User: The target is a putative restriction endonuclease domain-containing protein from Chroococcales: MCNNQTYEVFSSDLRVWIPEHKRGVYPDVMVITGDAIFNENRQDEIVNPCLIFEVLSPSTSSYDRGDKFLYYRSISYLKEYILVDQVNYFIEHYTKTENNQWLLQEYQDINDMIKLNSIDIDLKISDIYENISITK

The starting binder is a nanobody, numbered sequentially along its chain: QVKLQESGGGLVQPGESLTLSCAVSVRNGIIFTMGWYRQAPGKQREMVASIYSNGGIKYLDSVKGRFTVSRDNTKNTVKLQMNSLKPEDTAIYYCNAKILLRFRAEHYWGQGTQVTVSS

Structure prediction before any mutation:
């Protein structure tokens, strides 16, 4: 449930365990509402992200759009998945609907705003990209 | 770069009130939480109040009902209204914000402001 009033944010240092696919992954940024639920007795691995950001690298973009997203969709807690293209101004925002469907919204204009519904934050596309070192 | 500028500390008598204010300045950062921590001499720093972007609020148990935190997301300011102050509230109070910058989510701290409640 991503609409609770408190949440925790983690970047790169916390692993997500995906039980259905028996895989551990490290999202670039993730949000957890409520308390983190750790996998078994590990304190470095959680199972309940509600929002994940991934910054696509040229070497991993097909994995992030494909198999990785397949794995993430098996996490019942996950409500939002955001893919940020590192090469072009292009963001894919996947939101889980009440009908167990995923709505994709695409953003290409640096003046656009994305609403992170899970934490009620509006972000300018330009601010997101200034957080990323866009290198050739 | 991130700057947290605190104000409002001071010396007061038991039962009196103080308002702490902090302005958070960051270019291209996403501010998730803002809040206040305190550290009394010889003690570990402890969370006093945290307020989330969605309006969620968390308080230290010993200050519930006496302290109120609020934030203004337009100005990126956080305030702590401290009522019914007690000598045990004496501490350095630190503004804190959890900010995503360069895709690293870290805590950033002010320099602290002294609150002293005379015994």

All structures and binding outcomes here are computed, not measured.

After Arg102→Gly and Phe103→Met in CDR3, is the binder predicted to bind more or less avidly?

Model: More avidly, it seems. The backbone hydrogen bond at position 102 moves from target Asn131 to Glu130. Phe103 lay against target Phe53, Val55, Asn131 and Ile132; flexible Met103 settles among Val29, Val55, Ile128 and Ile132. Neither swap can be credited alone. This candidate becomes the template, the best design so far, on which further swaps are made.

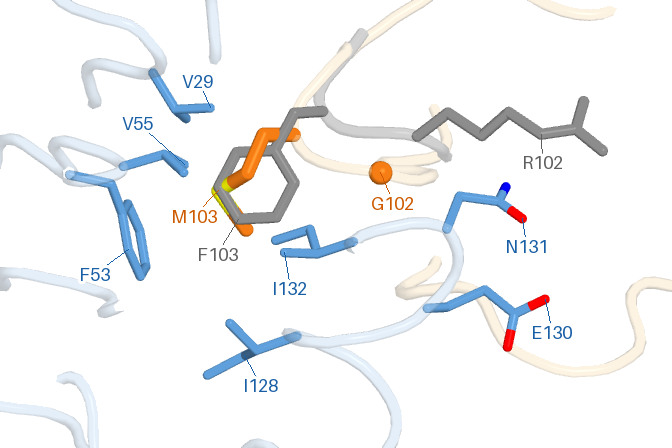
Arg102→Gly and Phe103→Met near target Val55, Glu130, Asn131 and Ile132, with old side chains gray, new ones orange and target residues blue. Here and below, any dashes link polar atoms that lie close in one sampled model; only those that persist from model to model count as bonds in the text.

User: Is a candidate with Tyr52→His in CDR2 and Ala105→Pro in CDR3 predicted to bind more tightly than the template?

Model: No, predicted binding is far weaker. Tyr52 rested against target Thr6 and Tyr7, while Ala105 touched Val9 and hydrogen-bonded to Ser11 through its backbone. Proline lacks a backbone NH, which might matter, but the candidate cannot be placed reliably, so its contacts are unknown.

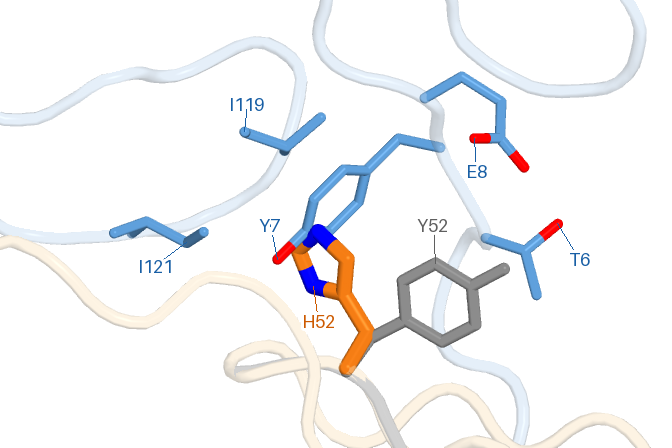
Tyr52→His, overlaid on the earlier design's pose, near target Thr6 and Tyr7.

User: Do Tyr52→Ala and Ala105→Trp make a stronger or weaker binder?

Model: Far weaker, by prediction, again without a trustworthy pose. Alanine removes the ring beside target Thr6 and Tyr7, and tryptophan may crowd Val9. Either could be responsible.

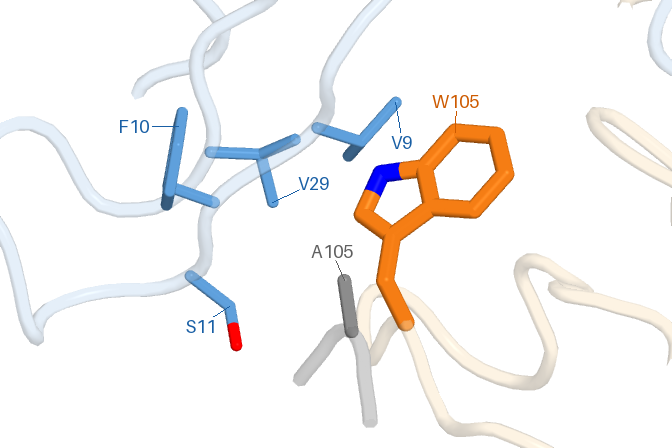
Ala105→Trp near target Val9, Phe10 and Ser11.

User: Would you label Gly56→Ile in CDR2 a gain, a loss or neutral?

Model: A predicted loss. Gly56 only grazed target Asn4. Isoleucine reaches Gln5 and Thr6, and binder Ser53 gains a hydrogen bond to target Tyr7, but binder Asn54 loses one to the Gln5 backbone. A branched hydrophobe may offer little to this polar stretch.

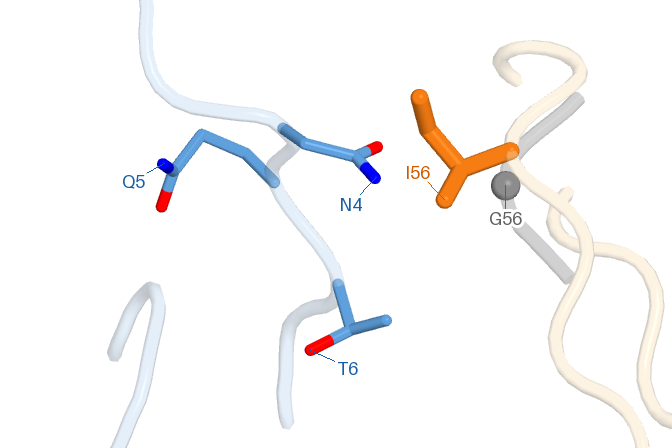
Gly56→Ile beside target Asn4, Gln5 and Thr6.

User: Is Ser53→Lys in CDR2 harmful or helpful to the complex?

Model: Helpful, the predictions say. Like serine, lysine makes a backbone hydrogen bond to target Tyr7 and leans on Ile121. Elsewhere, binder Asn28 gains contact with target Ile134, and binder Leu100 meets and hydrogen-bonds to target Asn131, though binder Ile30 leaves target Leu123. The benefit may come from this resettling, since the local contacts don't explain it. This candidate becomes the template.

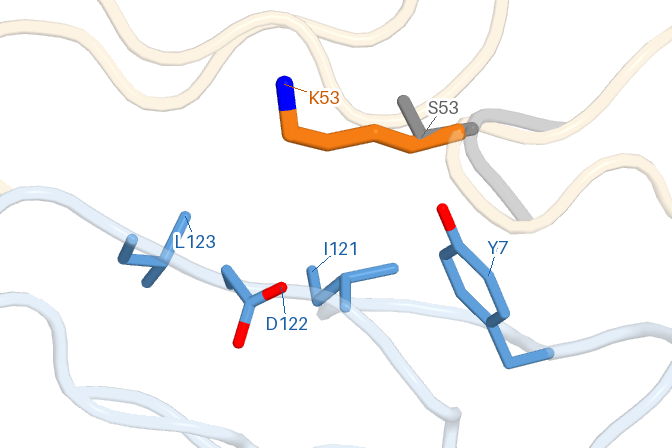
Ser53→Lys near target Tyr7, Ile121 and Asp122.

User: With Gly56→Ile and the CDR3 swap Arg104→Lys, does the binder hold on more or less avidly?

Model: Apparently neither; predicted binding is unchanged. Ile56 lies against target Asn4 and Gln5, where glycine made little contact. Lys104 merely skims target Ser11 through Asp13, much as arginine skimmed Ser11. The template stays.

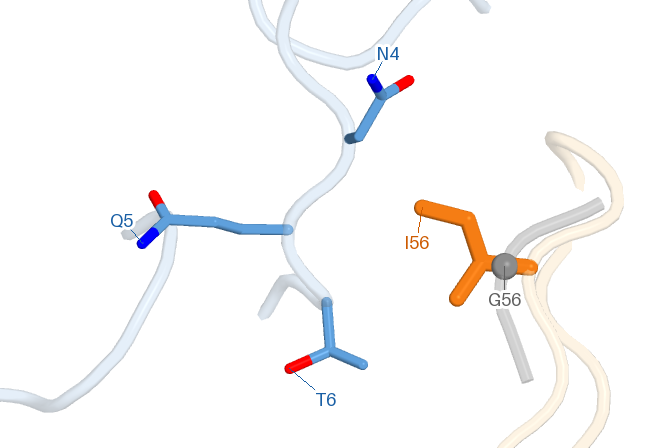
Gly56→Ile beside target Asn4, Gln5 and Thr6.

User: Do Lys98→Leu and Arg104→Lys, both in CDR3, give tighter binding?

Model: No, computed binding is essentially unchanged. Lys98 hydrogen-bonded to the backbone of target Val9; leucine makes a nonpolar contact with that valine instead. Lys104 finds a hydrogen bond to target Ser12, with no net benefit for the pair.

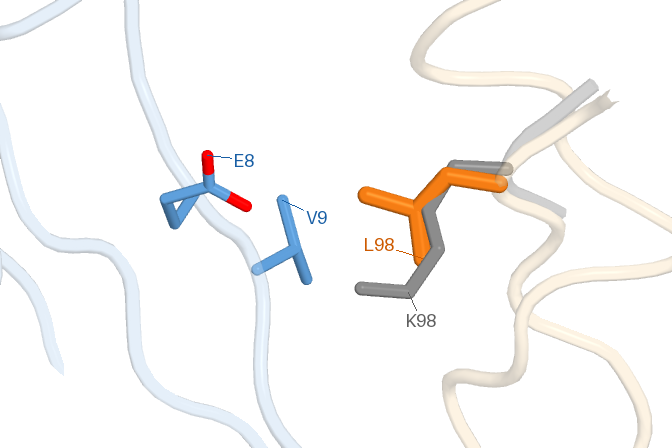
Lys98→Leu near target Glu8 and Val9.

User: Is a candidate with Gly56→Ile and the CDR3 swap Leu101→Ile stronger or weaker?

Model: Weaker, as modelled. Ile56 spreads across target Asn4, Gln5 and Thr6, while Ile101, like leucine, only brushes Asn131. Binder Leu100 loses its hold on target Asn131, and binder Asn28 leaves target Ile134. The blame can't be divided, but the extra contact from Ile56 has improved no candidate carrying it.

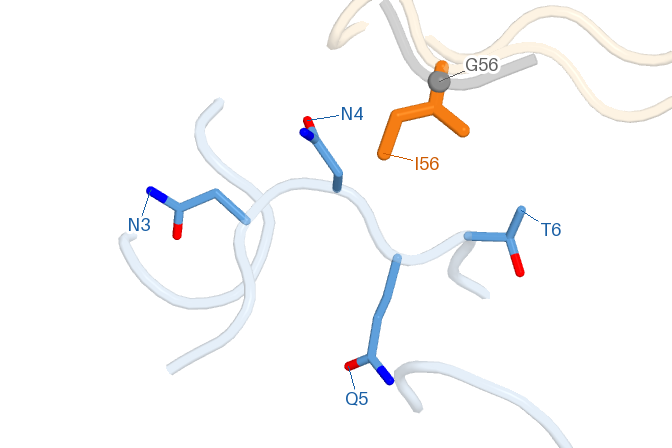
Gly56→Ile along target Asn3, Asn4, Gln5 and Thr6.

User: Is Lys98→Leu alone a gain, a loss or neutral?

Model: Neutral, by prediction. The hydrogen bond to target Val9 again gives way to nonpolar contact, and binder Arg104 forms a salt bridge with target Asp13. The trade looks even, so the template keeps Lys98.

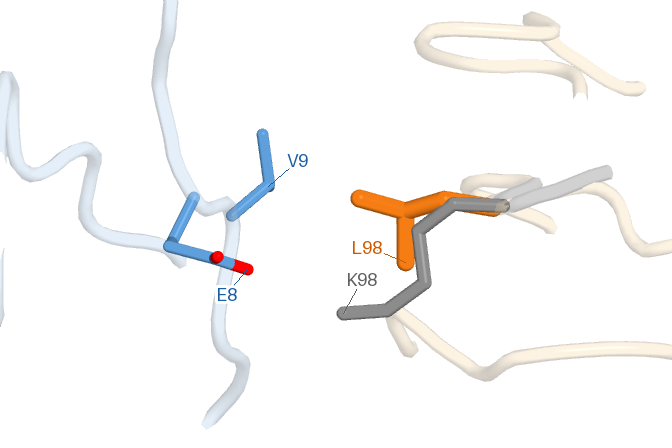
Lys98→Leu near target Glu8 and Val9.

User: Does Tyr52→Phe harm or help?

Model: Neither; it is predicted to be roughly neutral. Phenylalanine covers target Thr6 and Tyr7 just as tyrosine does, suggesting that the hydroxyl is dispensable.

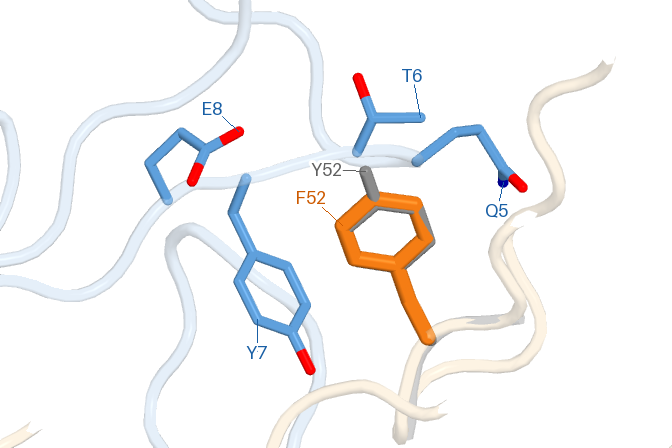
Tyr52→Phe beside target Thr6 and Tyr7.

User: After Ile30→Asn in CDR1 and Tyr52→Val, is binding more or less avid?

Model: Less avid, the modelling suggests. Position 30 shifts from target Asp127 to Leu123, putting a polar amide against a hydrophobe. Val52 keeps target Tyr7 but loses Thr6. Binder Asn28 and Leu100 also lose their backbone hydrogen bonds to target Asn131. Valine may be too small, though this pair can't establish that.

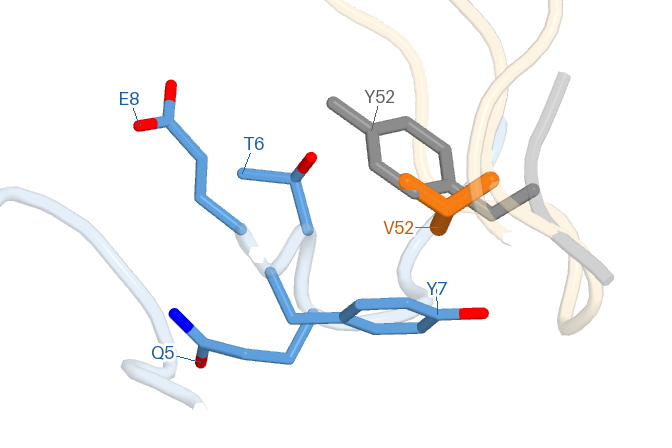
Tyr52→Val beside target Thr6 and Tyr7.

User: Does a candidate with Gly102→Arg and Ala105→Gly bind more tightly?

Model: No, it is expected to bind more weakly. Arg102 keeps glycine's backbone hydrogen bond to target Asn131 and adds contact with Ile134 and Thr135. Gly105 keeps the bond to target Ser11 but loses alanine's contact with Val9 and Phe10. The missing methyl is a plausible cause, although the returning arginine may contribute.

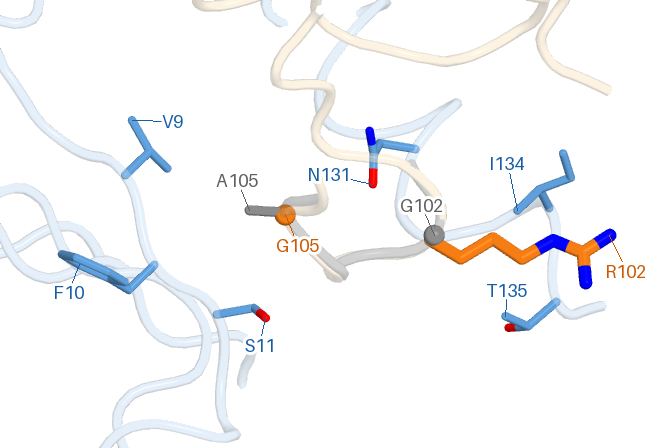
Gly102→Arg and Ala105→Gly near target Val9, Phe10, Ser11, Asn131 and Ile134.

User: Does Asn54→Tyr in CDR2 make a stronger or weaker binder?

Model: A far weaker one, by prediction. Asn54 touched target Tyr7 and Asp120 and hydrogen-bonded to the Ile119 backbone. Tyrosine lies against Asp120 and Ile121, losing both that bond and the Tyr7 contact. Binder Asn28 and Leu100 also lose their bonds to target Asn131. The compact amide probably bridges these target strands in a way the bulky ring cannot.

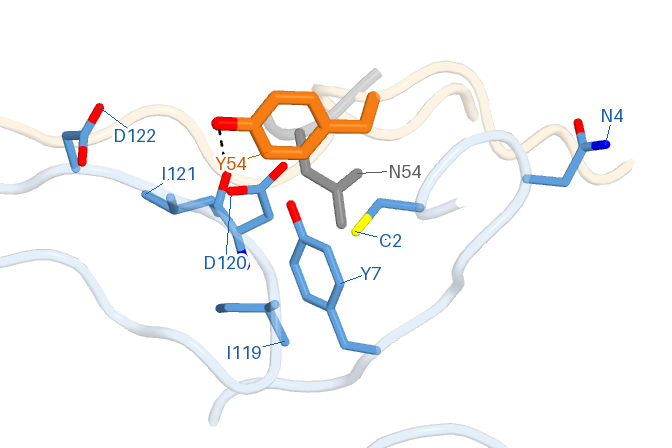
Asn54→Tyr among target Tyr7, Ile119, Asp120 and Ile121.

User: How would you label Leu100→Val in CDR3: gain, loss or neutral?

Model: A large predicted loss. Leu100 nestled against target Val29 and Asn131, with a backbone hydrogen bond to the latter. The shorter valine scarcely reaches Val9 and Val29, and binder Asn28 and Gly102 lose their bonds to target Asn131 too. Leucine's reach seems to help seat the surrounding loops.

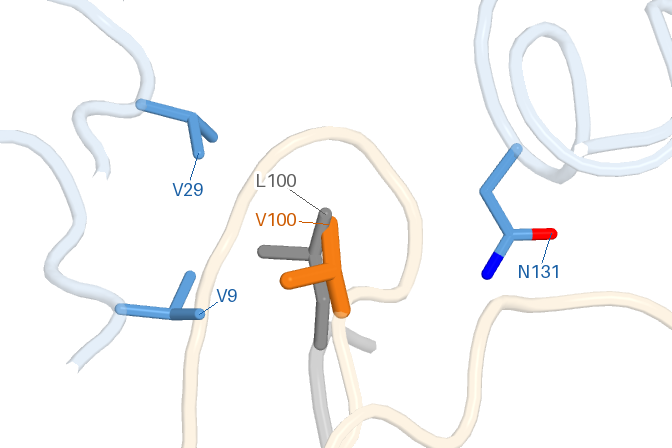
Leu100→Val near target Val9, Val29 and Asn131.

User: Are Gly29→Ala in CDR1 and Met103→Phe harmful or helpful?

Model: Neither; together they are roughly neutral in the predictions. Ala29, like glycine, hardly meets target Asn131. Phe103 keeps methionine's contacts with target Val55 and Ile132 and its backbone bond to Asn131, and extends to Val29, Phe53 and Ile128. Binder Leu100 loses target Val29, however, so the ring may partly displace its neighbor. The template stays.

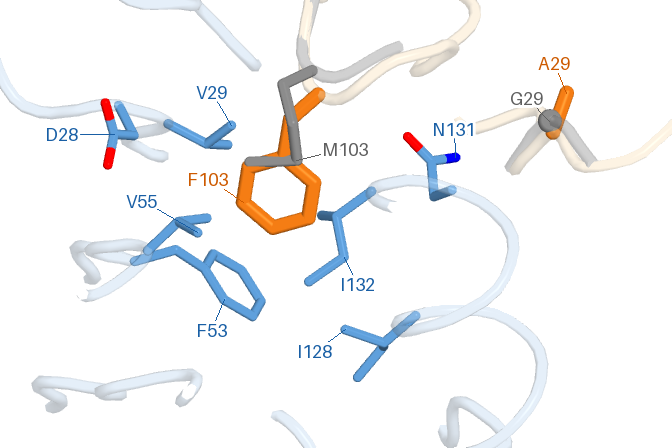
Gly29→Ala and Met103→Phe near target Val29, Phe53, Val55, Asn131 and Ile132.

User: Which design is best overall, and what does this target want from a binder?

Model: The best carries Ser53→Lys, Arg102→Gly and Phe103→Met. It is predicted to bind far better than the starting nanobody, with a confidently modelled interface.

Its sequence is: QVKLQESGGGLVQPGESLTLSCAVSVRNGIIFTMGWYRQAPGKQREMVASIYKNGGIKYLDSVKGRFTVSRDNTKNTVKLQMNSLKPEDTAIYYCNAKILLGMRAEHYWGQGTQVTVSS

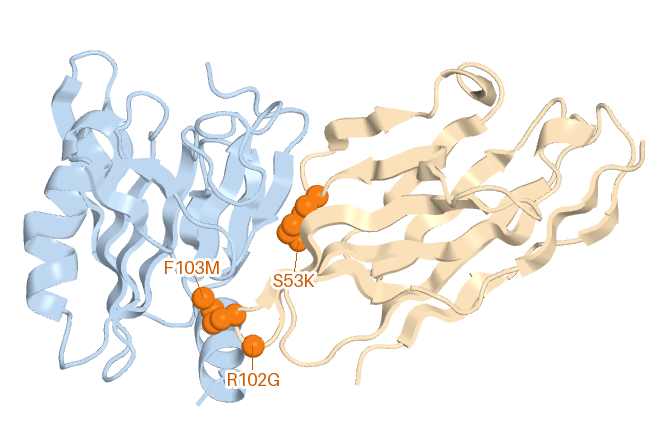
The final complex, with the target pale blue, the binder pale orange and side chains that differ from the start as orange spheres.

In CDR3, the predictions favor leucine's reach at 100, against target Val29, and a large hydrophobe at 103, methionine or phenylalanine, against target Val55 and Ile132. They favor glycine at 102 and a small alanine at 105, beside target Val9 and Phe10, though neither was changed alone. Binder residues 28, 100, 102 and 103 make backbone hydrogen bonds to target Asn131, and several weaker candidates lose some of these.

On the other side, the predictions favor a tyrosine or phenylalanine ring at 52 over target Thr6 and Tyr7, lysine at 53 beside target Ile121, and asparagine at 54 bonding to the target's Ile119 backbone. Binder Phe32, never varied, also lies against target Tyr7, Val9 and Ile121. Positions 98 and 104 tolerate the swaps tried.

The predictions argue against tyrosine at 54, valine at 100 and isoleucine at 56. From paired swaps only, they also caution against histidine, alanine or valine at 52, asparagine at 30, and proline, tryptophan or glycine at 105.